# Antibody variants against a Haloarcula DUF1508 protein

The target is a DUF1508 domain-containing protein from Haloarcula.

Target sequence: MDARDEPTARLGRRLETALEGALADSVSWTVTTDGPVIARLPDREFAFERADSPNGHRWTVVLRADGSVVSKFGQFETIDDVVETVESLVHSDVRYTVCCDG

Starting antibody Fv, numbered sequentially along each chain: VH: QVQLVQSGAEVKKPGSSVKVSCKASGGSYRNPQDHWVRQAPGQGLEWMGEIFSRLGITDYNQRFKGRVTITADESTSTAYMELSSLRSEDTAVYYCARITFSSRSGYREIWGQGTLVTVSS VL: DIVMTQTPLSLSVTPGQPASISCRSSQSLENSLGYNLLHWYLQKPGQSPQLLIYEISNRYSGVPDRFSGSGSGTDFTLKISRVEAEDVGVYYCMQRHGSQLTFGQGTKLEIK

Here is the predicted structure of the unmutated complex.
Amino acid sequence: MDARDEPTARLGRRLETALEGALADSVSWTVTTDGPVIARLPDREFAFERADSPNGHRWTVVLRADGSVVSKFGQFETIDDVVETVESLVHSDVRYTVCCDG
Amino acid sequence: QVQLVQSGAEVKKPGSSVKVSCKASGGSYRNPQDHWVRQAPGQGLEWMGEIFSRLGITDYNQRFKGRVTITADESTSTAYMELSSLRSEDTAVYYCARITFSSRSGYREIWGQGTLVTVSS
Amino acid sequence: DIVMTQTPLSLSVTPGQPASISCRSSQSLENSLGYNLLHWYLQKPGQSPQLLIYEISNRYSGVPDRFSGSGSGTDFTLKISRVEAEDVGVYYCMQRHGSQLTFGQGTKLEIK
């Protein structure tokens, strides 16, 4: 069985590459794929919800901070869209307060 | 390759509204960030607001006190900025700018040509 | 609100000489992920602004290596190692911290 082709494994690898490129070397982060895919940063985390359909997978990016869901983004049809969403959110410093959805 | 083309110059009366368009052509970006910046004659640049249309995020400069509304139409690749309750101080060139970032294409930023809005009685 | 203060507001430079422009913020620009979203723009006469440097020190595509940026926290600097005639215009720093985006007042660069 080639685990490299699993959608969650692919997403995990793509997120690791994206975060390594987007964050300063001093910032610690992790990506786990042994359950739902979760990317953890010092002050927030992204969880990735997948919905399967006959036409493939759709993804929702869930942003959590301070123990609460701050926002959800999606649904996205491709892992490319998911990764670029994370890169955009991290790189542009869009506010992630607990009170308001945009 | 990608270009931002803005709507033409406008002359408006105080108290009215103006809506400036900014159409992208030549390429498709997955997560564009569209910004609006204005410049009064002889003055510096002033950020008005932004939209991440794919993500449903908008943010505004509080100095405009809710007079600005930024929207986008993905089907036409067009962003809009509407400024209401116009005053003579709103006479300026209005710019749109598009920013994208991805690990594949890097940081990309392009500006529209500007739209002169003149507010006079 | 974060105030961005540029100095000087005007420069007159002999071609081939260096130039330096300072940008100071009223509070640290370091975000919660440990980096600073501080950018430099040039607006040439009659043109839209164009990006020179993003995130303190990264030269944008097509920008000559005579332009460099440095700084951290509240103090940031744009340097031009040898000014050329094509460098005439107004230089702006711009910051992003959360949903706050502000420009400095601008520095007009002219050739003597």

Every structure and every effect on binding described here is a computed prediction, not a measurement.

## Around target H91 and S92

What does L to D at position 37 of VL do to the starting design?

The change is computed to be strongly unfavorable. The leucine lightly touches target H91, S92 and D93, whereas the variant cannot be placed reliably on the target. A negative charge so near target D93 may be repelled.

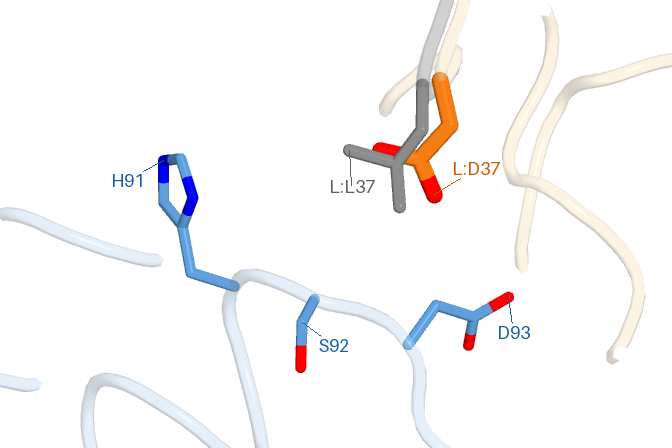
L (gray) to D (orange) at VL position 37, overlaid on the earlier pose, with target H91, S92 and D93 in blue. These views use one predicted model apiece and draw its polar contacts as dashes; a bond that most other predictions lack is treated as absent in the text.

How does F to R at position 101 of VH compare?

Predicted binding is about the same, so the starting design remains the current lead. Phenylalanine rests against target E87 and H91, while arginine keeps only H91 and adds a hydrogen bond to it. VL E55 loses its own contacts with that histidine, so gains and losses may cancel.

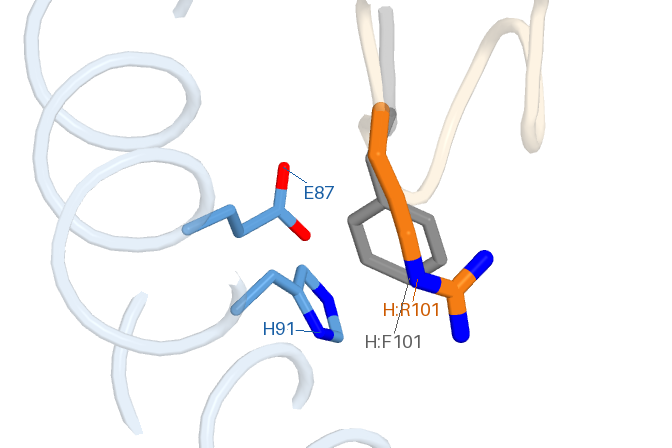
F to R at VH position 101, with target E87 and H91.

What follows from R to Y at position 96 of VL?

The computed effect is highly unfavorable. Arginine lies against target S92 and hydrogen-bonds to its backbone; with tyrosine, no dependable complex emerges. A rigid ring probably cannot reproduce the flexible arginine's reach.

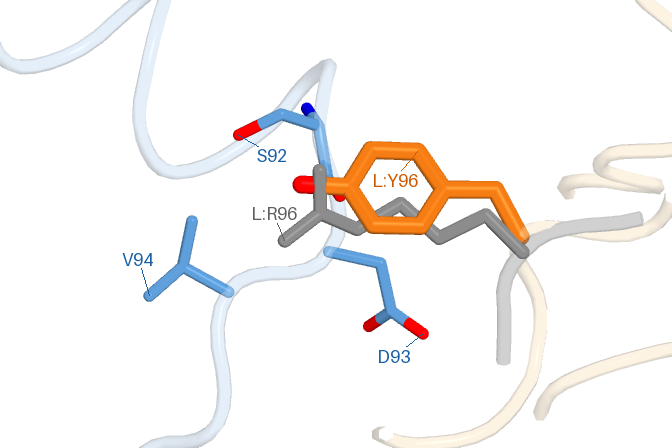
R to Y at VL position 96, overlaid on the earlier pose, with target S92, D93 and V94.

How does Y to L at position 35 of VL fare?

It is computed to be favorable and becomes the current lead. Tyrosine's hydrogen bond to the backbone of target V90 disappears, and leucine only grazes target A22 and V90. VL E55 also stops packing against target H91, but VL L33 gains a backbone-to-backbone hydrogen bond with target A24. The smaller side chain may let the loop settle differently.

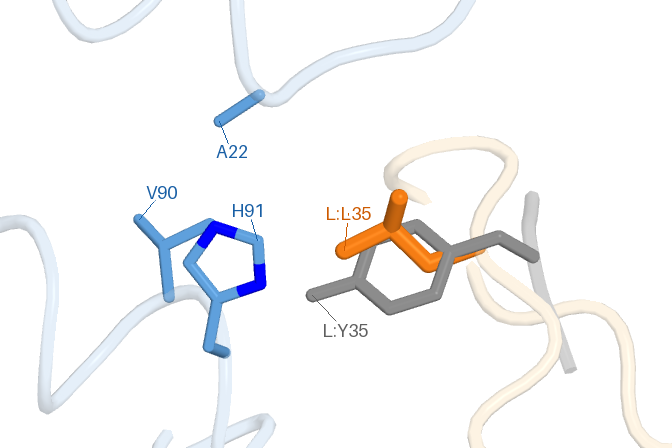
Y to L at VL position 35, with target A22, V90 and H91.

What about E to Y at position 55 of VL?

This is computed to be neutral and is not kept. Both residues hydrogen-bond to target H91, and tyrosine adds packing and a bond to its backbone. Losing the bond from the VL G98 backbone to target D93 may offset those gains.

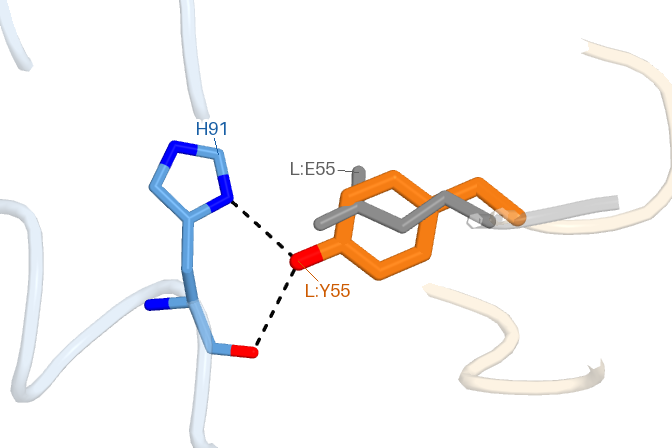
E to Y at VL position 55, with target H91.

## The hydrophobic patch and the stretch from target S88 to V94

What happens with L to R at position 55 of VH?

The prediction is sharply unfavorable. Leucine nestles against target F73, T85 and L89, while the arginine variant has no trustworthy placement. This largely nonpolar patch probably offers little compensation for stripping water from a charge.

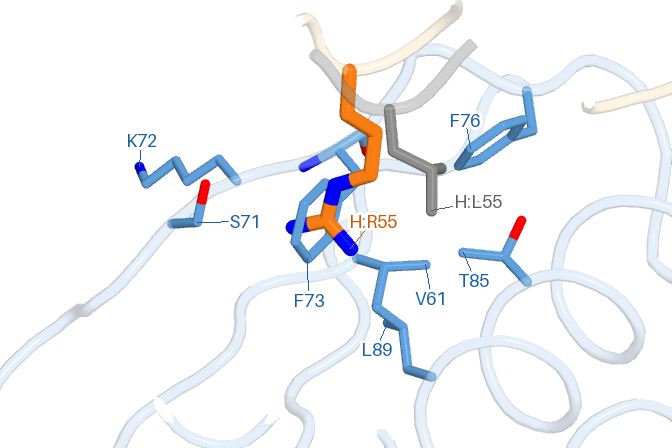
L to R at VH position 55, overlaid on the earlier pose, with target residues including F73, F76, T85 and L89.

Where does G to P at position 98 of VL leave the design?

The change is computed to be favorable and joins VL L35 in the current lead. Glycine's backbone hydrogen bond to target D93 gives way to proline packing against the same residue. Proline restricts backbone motion, so it may also steady the loop.

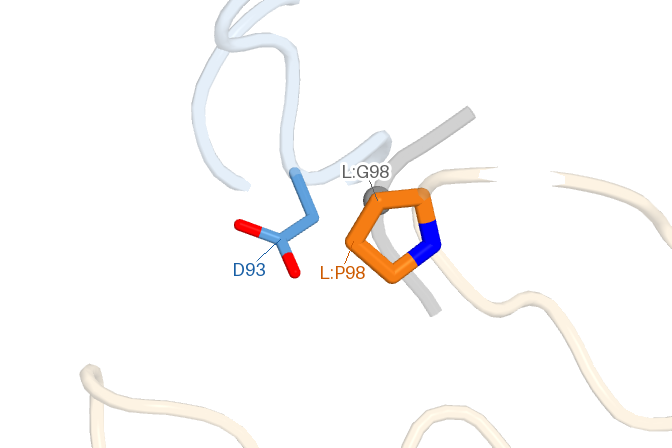
G to P at VL position 98, with target D93.

What is the effect of Q to F at position 33 of VH?

It is computed to be unfavorable. Glutamine hydrogen-bonds to target S88 and S92, whereas phenylalanine merely presses against them and target V94. VH F52 shifts away from target S92, and VH I57 loses target F73. The two serines seem to prefer a polar partner.

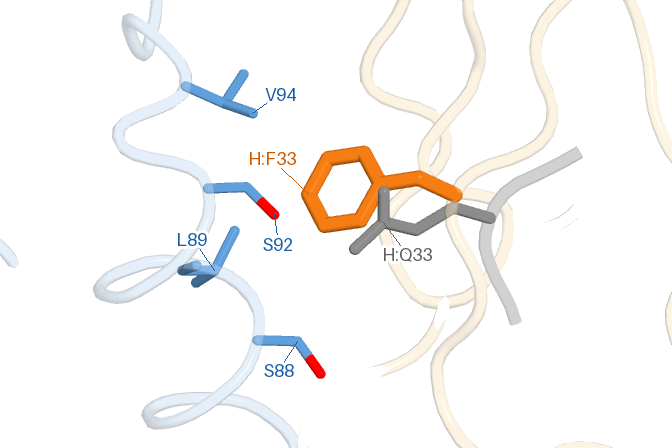
Q to F at VH position 33, with target S88, L89, S92 and V94.

How does E to R at position 55 of VL turn out?

The computed effect is neutral, and the current lead stands. Arginine only brushes target H91, giving up glutamate's hydrogen bond, and VH S102 loses its bond to target E84. Neither bond appears essential.

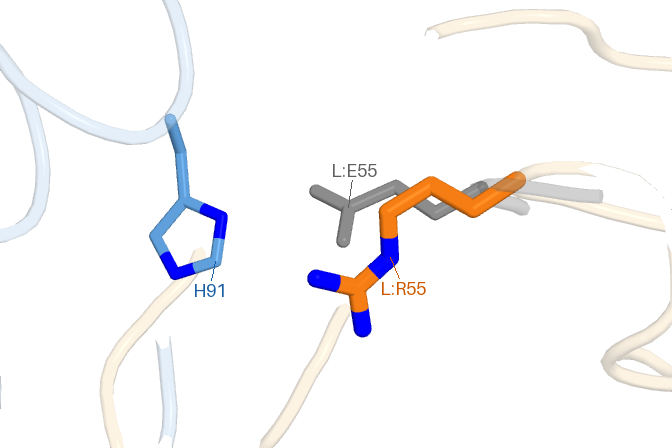
E to R at VL position 55, with target H91.

And L to F at position 55 of VH?

This variant is computed to be unfavorable. Both side chains contact target F73, T85 and L89. The bond from VH S102 to target E84 is lost, but the preceding neutral variant loses it too, so the contacts leave the result unexplained.

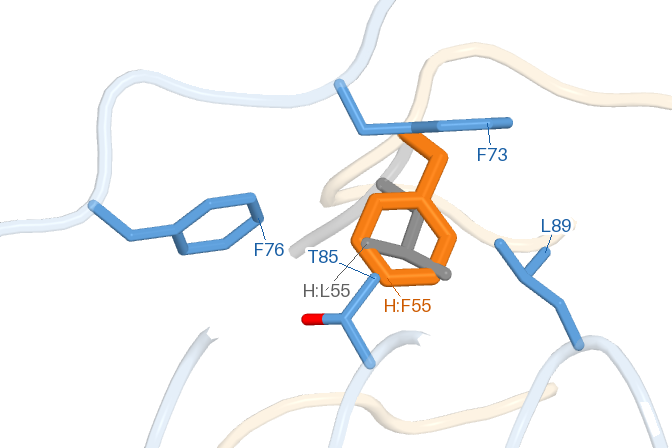
L to F at VH position 55, with target F73, F76, T85 and L89.

## The acidic helix and the loop at target D93

What does N to D at position 31 of VH bring?

It is computed to be very unfavorable. Asparagine sits loosely by target D81, E84 and T85; aspartate skims target T85 and S88, and the VH S102 bond again breaks. Repulsion from the helix's acidic residues is a likely cause.

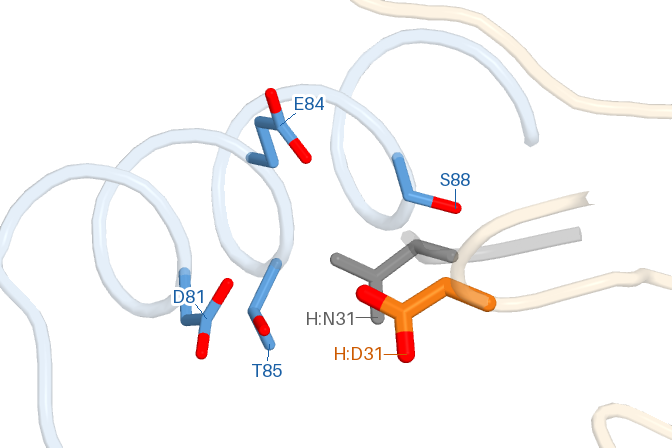
N to D at VH position 31, with target D81, E84, T85 and S88.

How does the opposite charge, N to R at position 31 of VH, behave?

The modelled outcome is unfavorable. In place of asparagine's faint contacts, arginine forms salt bridges with target D81 and E84 and hydrogen bonds to target T85 and the D81 backbone. However, VH R104 loses its salt bridge to target D80, and VH S102 its bond to target E84. Accommodating the long side chain may cost more than its contacts return.

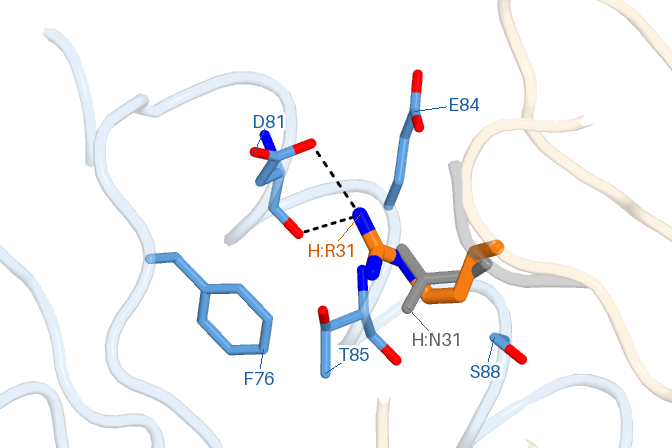
N to R at VH position 31, with target D81, E84 and T85.

What comes of N to L at position 31 of VL?

The change is computed to be severely unfavorable. Asparagine touches and hydrogen-bonds to target D93, while the leucine variant yields no convincing bound arrangement. Leucine's side chain cannot donate that bond, which may leave the aspartate poorly partnered.

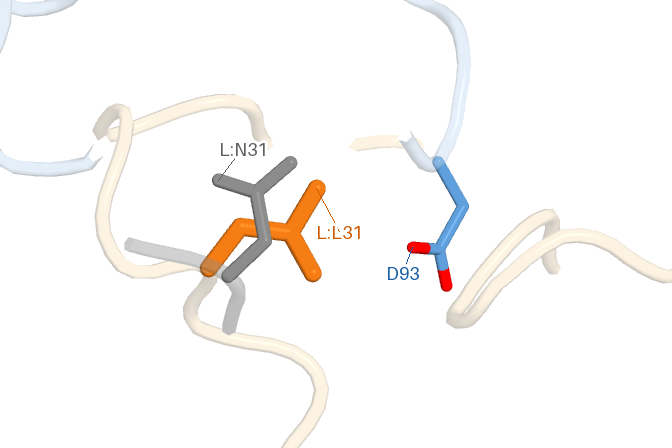
N to L at VL position 31, overlaid on the earlier pose, with target D93.

How does F to I at position 52 of VH compare?

It is predicted to be unfavorable. The ring lies against target S92 and V94, but isoleucine scarcely reaches target S88 and S92, and the VH S102 bond is lost. The shorter side chain probably leaves space unfilled.

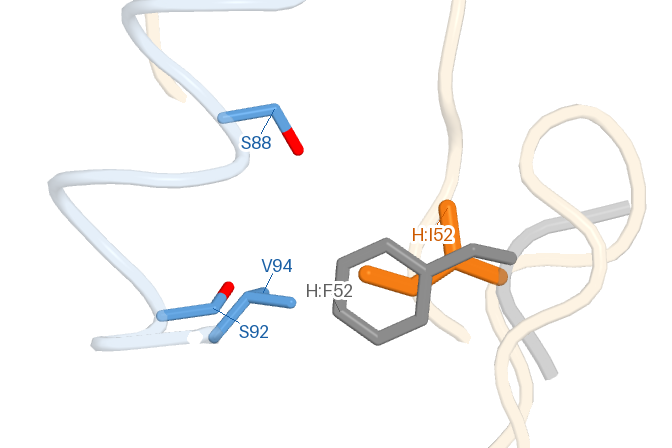
F to I at VH position 52, with target S88, S92 and V94.

What happens with N to Q at position 31 of VH?

Computed binding is essentially unchanged, so asparagine stays. Glutamine reaches further, packing against target E84 and T85 and hydrogen-bonding to the latter, while VH R30 gains contact with target D80. Extra contacts alone do not guarantee a better prediction.

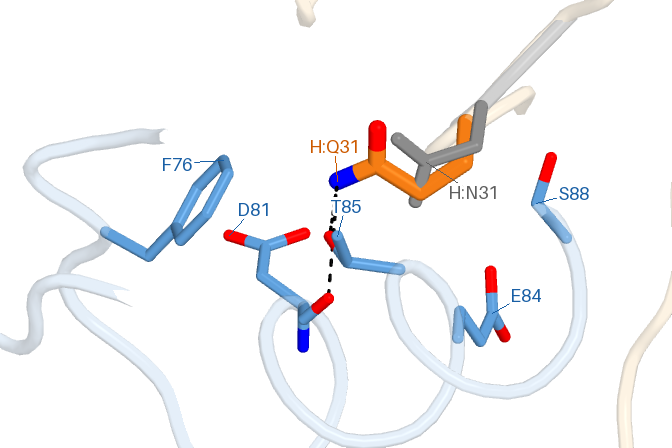
N to Q at VH position 31, with target D81, E84 and T85.

What about N to Y at position 31 of VH?

This is computed to be unfavorable. Tyrosine leans on target F76 and D81 instead of lying near target E84 and T85, and the VH S102 bond disappears. The ring may be too bulky to sit in asparagine's place.

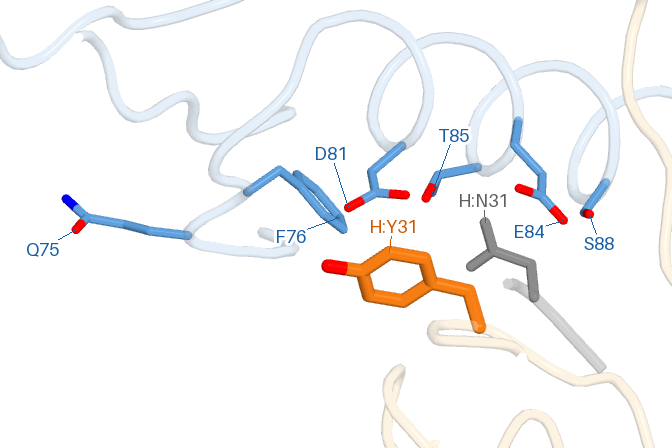
N to Y at VH position 31, with target F76, D81, E84 and T85.

How does N to I at position 31 of VH fare?

The computed effect is favorable, and the change enters the current lead. Isoleucine fits against target E84 and T85, which asparagine hardly touches. VH R30 gains a hydrogen bond to target T78 and takes over the salt bridge to target D80 from VH R104. Compact nonpolar packing may help position the neighboring arginine.

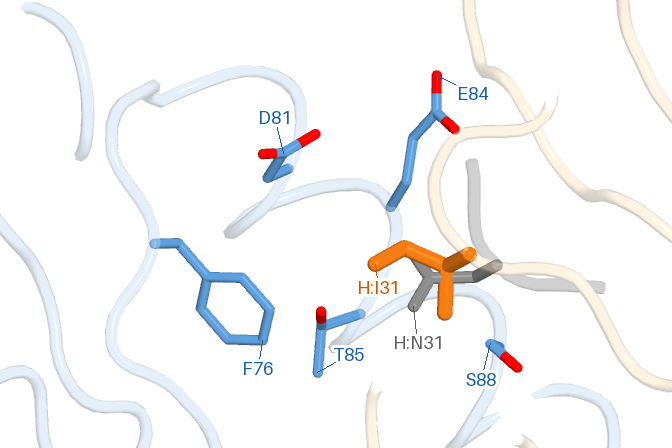
N to I at VH position 31, with target D81, E84 and T85.

## The whole interface

The best design carries Y to L at position 35 and G to P at position 98 of VL, plus N to I at position 31 of VH. It is computed to be far more favorable than the start, with a confidently predicted interface.

Its sequence: VH: QVQLVQSGAEVKKPGSSVKVSCKASGGSYRIPQDHWVRQAPGQGLEWMGEIFSRLGITDYNQRFKGRVTITADESTSTAYMELSSLRSEDTAVYYCARITFSSRSGYREIWGQGTLVTVSS VL: DIVMTQTPLSLSVTPGQPASISCRSSQSLENSLGLNLLHWYLQKPGQSPQLLIYEISNRYSGVPDRFSGSGSGTDFTLKISRVEAEDVGVYYCMQRHPSQLTFGQGTKLEIK

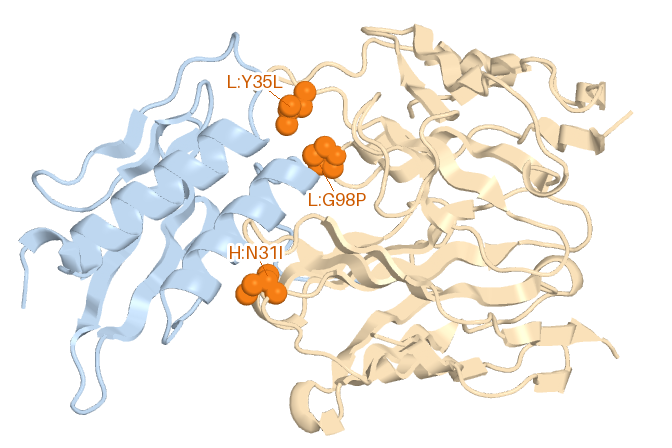
The final complex, with the target pale blue, the binder pale orange and side chains that differ from the start as orange spheres.

Along the target's acidic helix, the predictions favor salt-bridging arginines, as at VH positions 30 and 54, and compact, nonpolar isoleucine at VH position 31. They favor leucine at VH position 55 against target F73 and L89, and an aromatic ring at VH position 52. Around target S88, S92 and D93, they prefer hydrogen-bonding side chains in VH Q33, VL R96 and VL N31, supported by nonpolar VL L37 and P98. Leucine is preferred to tyrosine at VL position 35, while VL position 55 and VH position 101 tolerate the replacements tried.

The predictions argue against aspartate at VH position 31 or VL position 37, arginine or a bulky ring at VH positions 31 and 55, and trading the hydrogen bonds to target S88, S92 and D93 made by those polar side chains for hydrophobic bulk.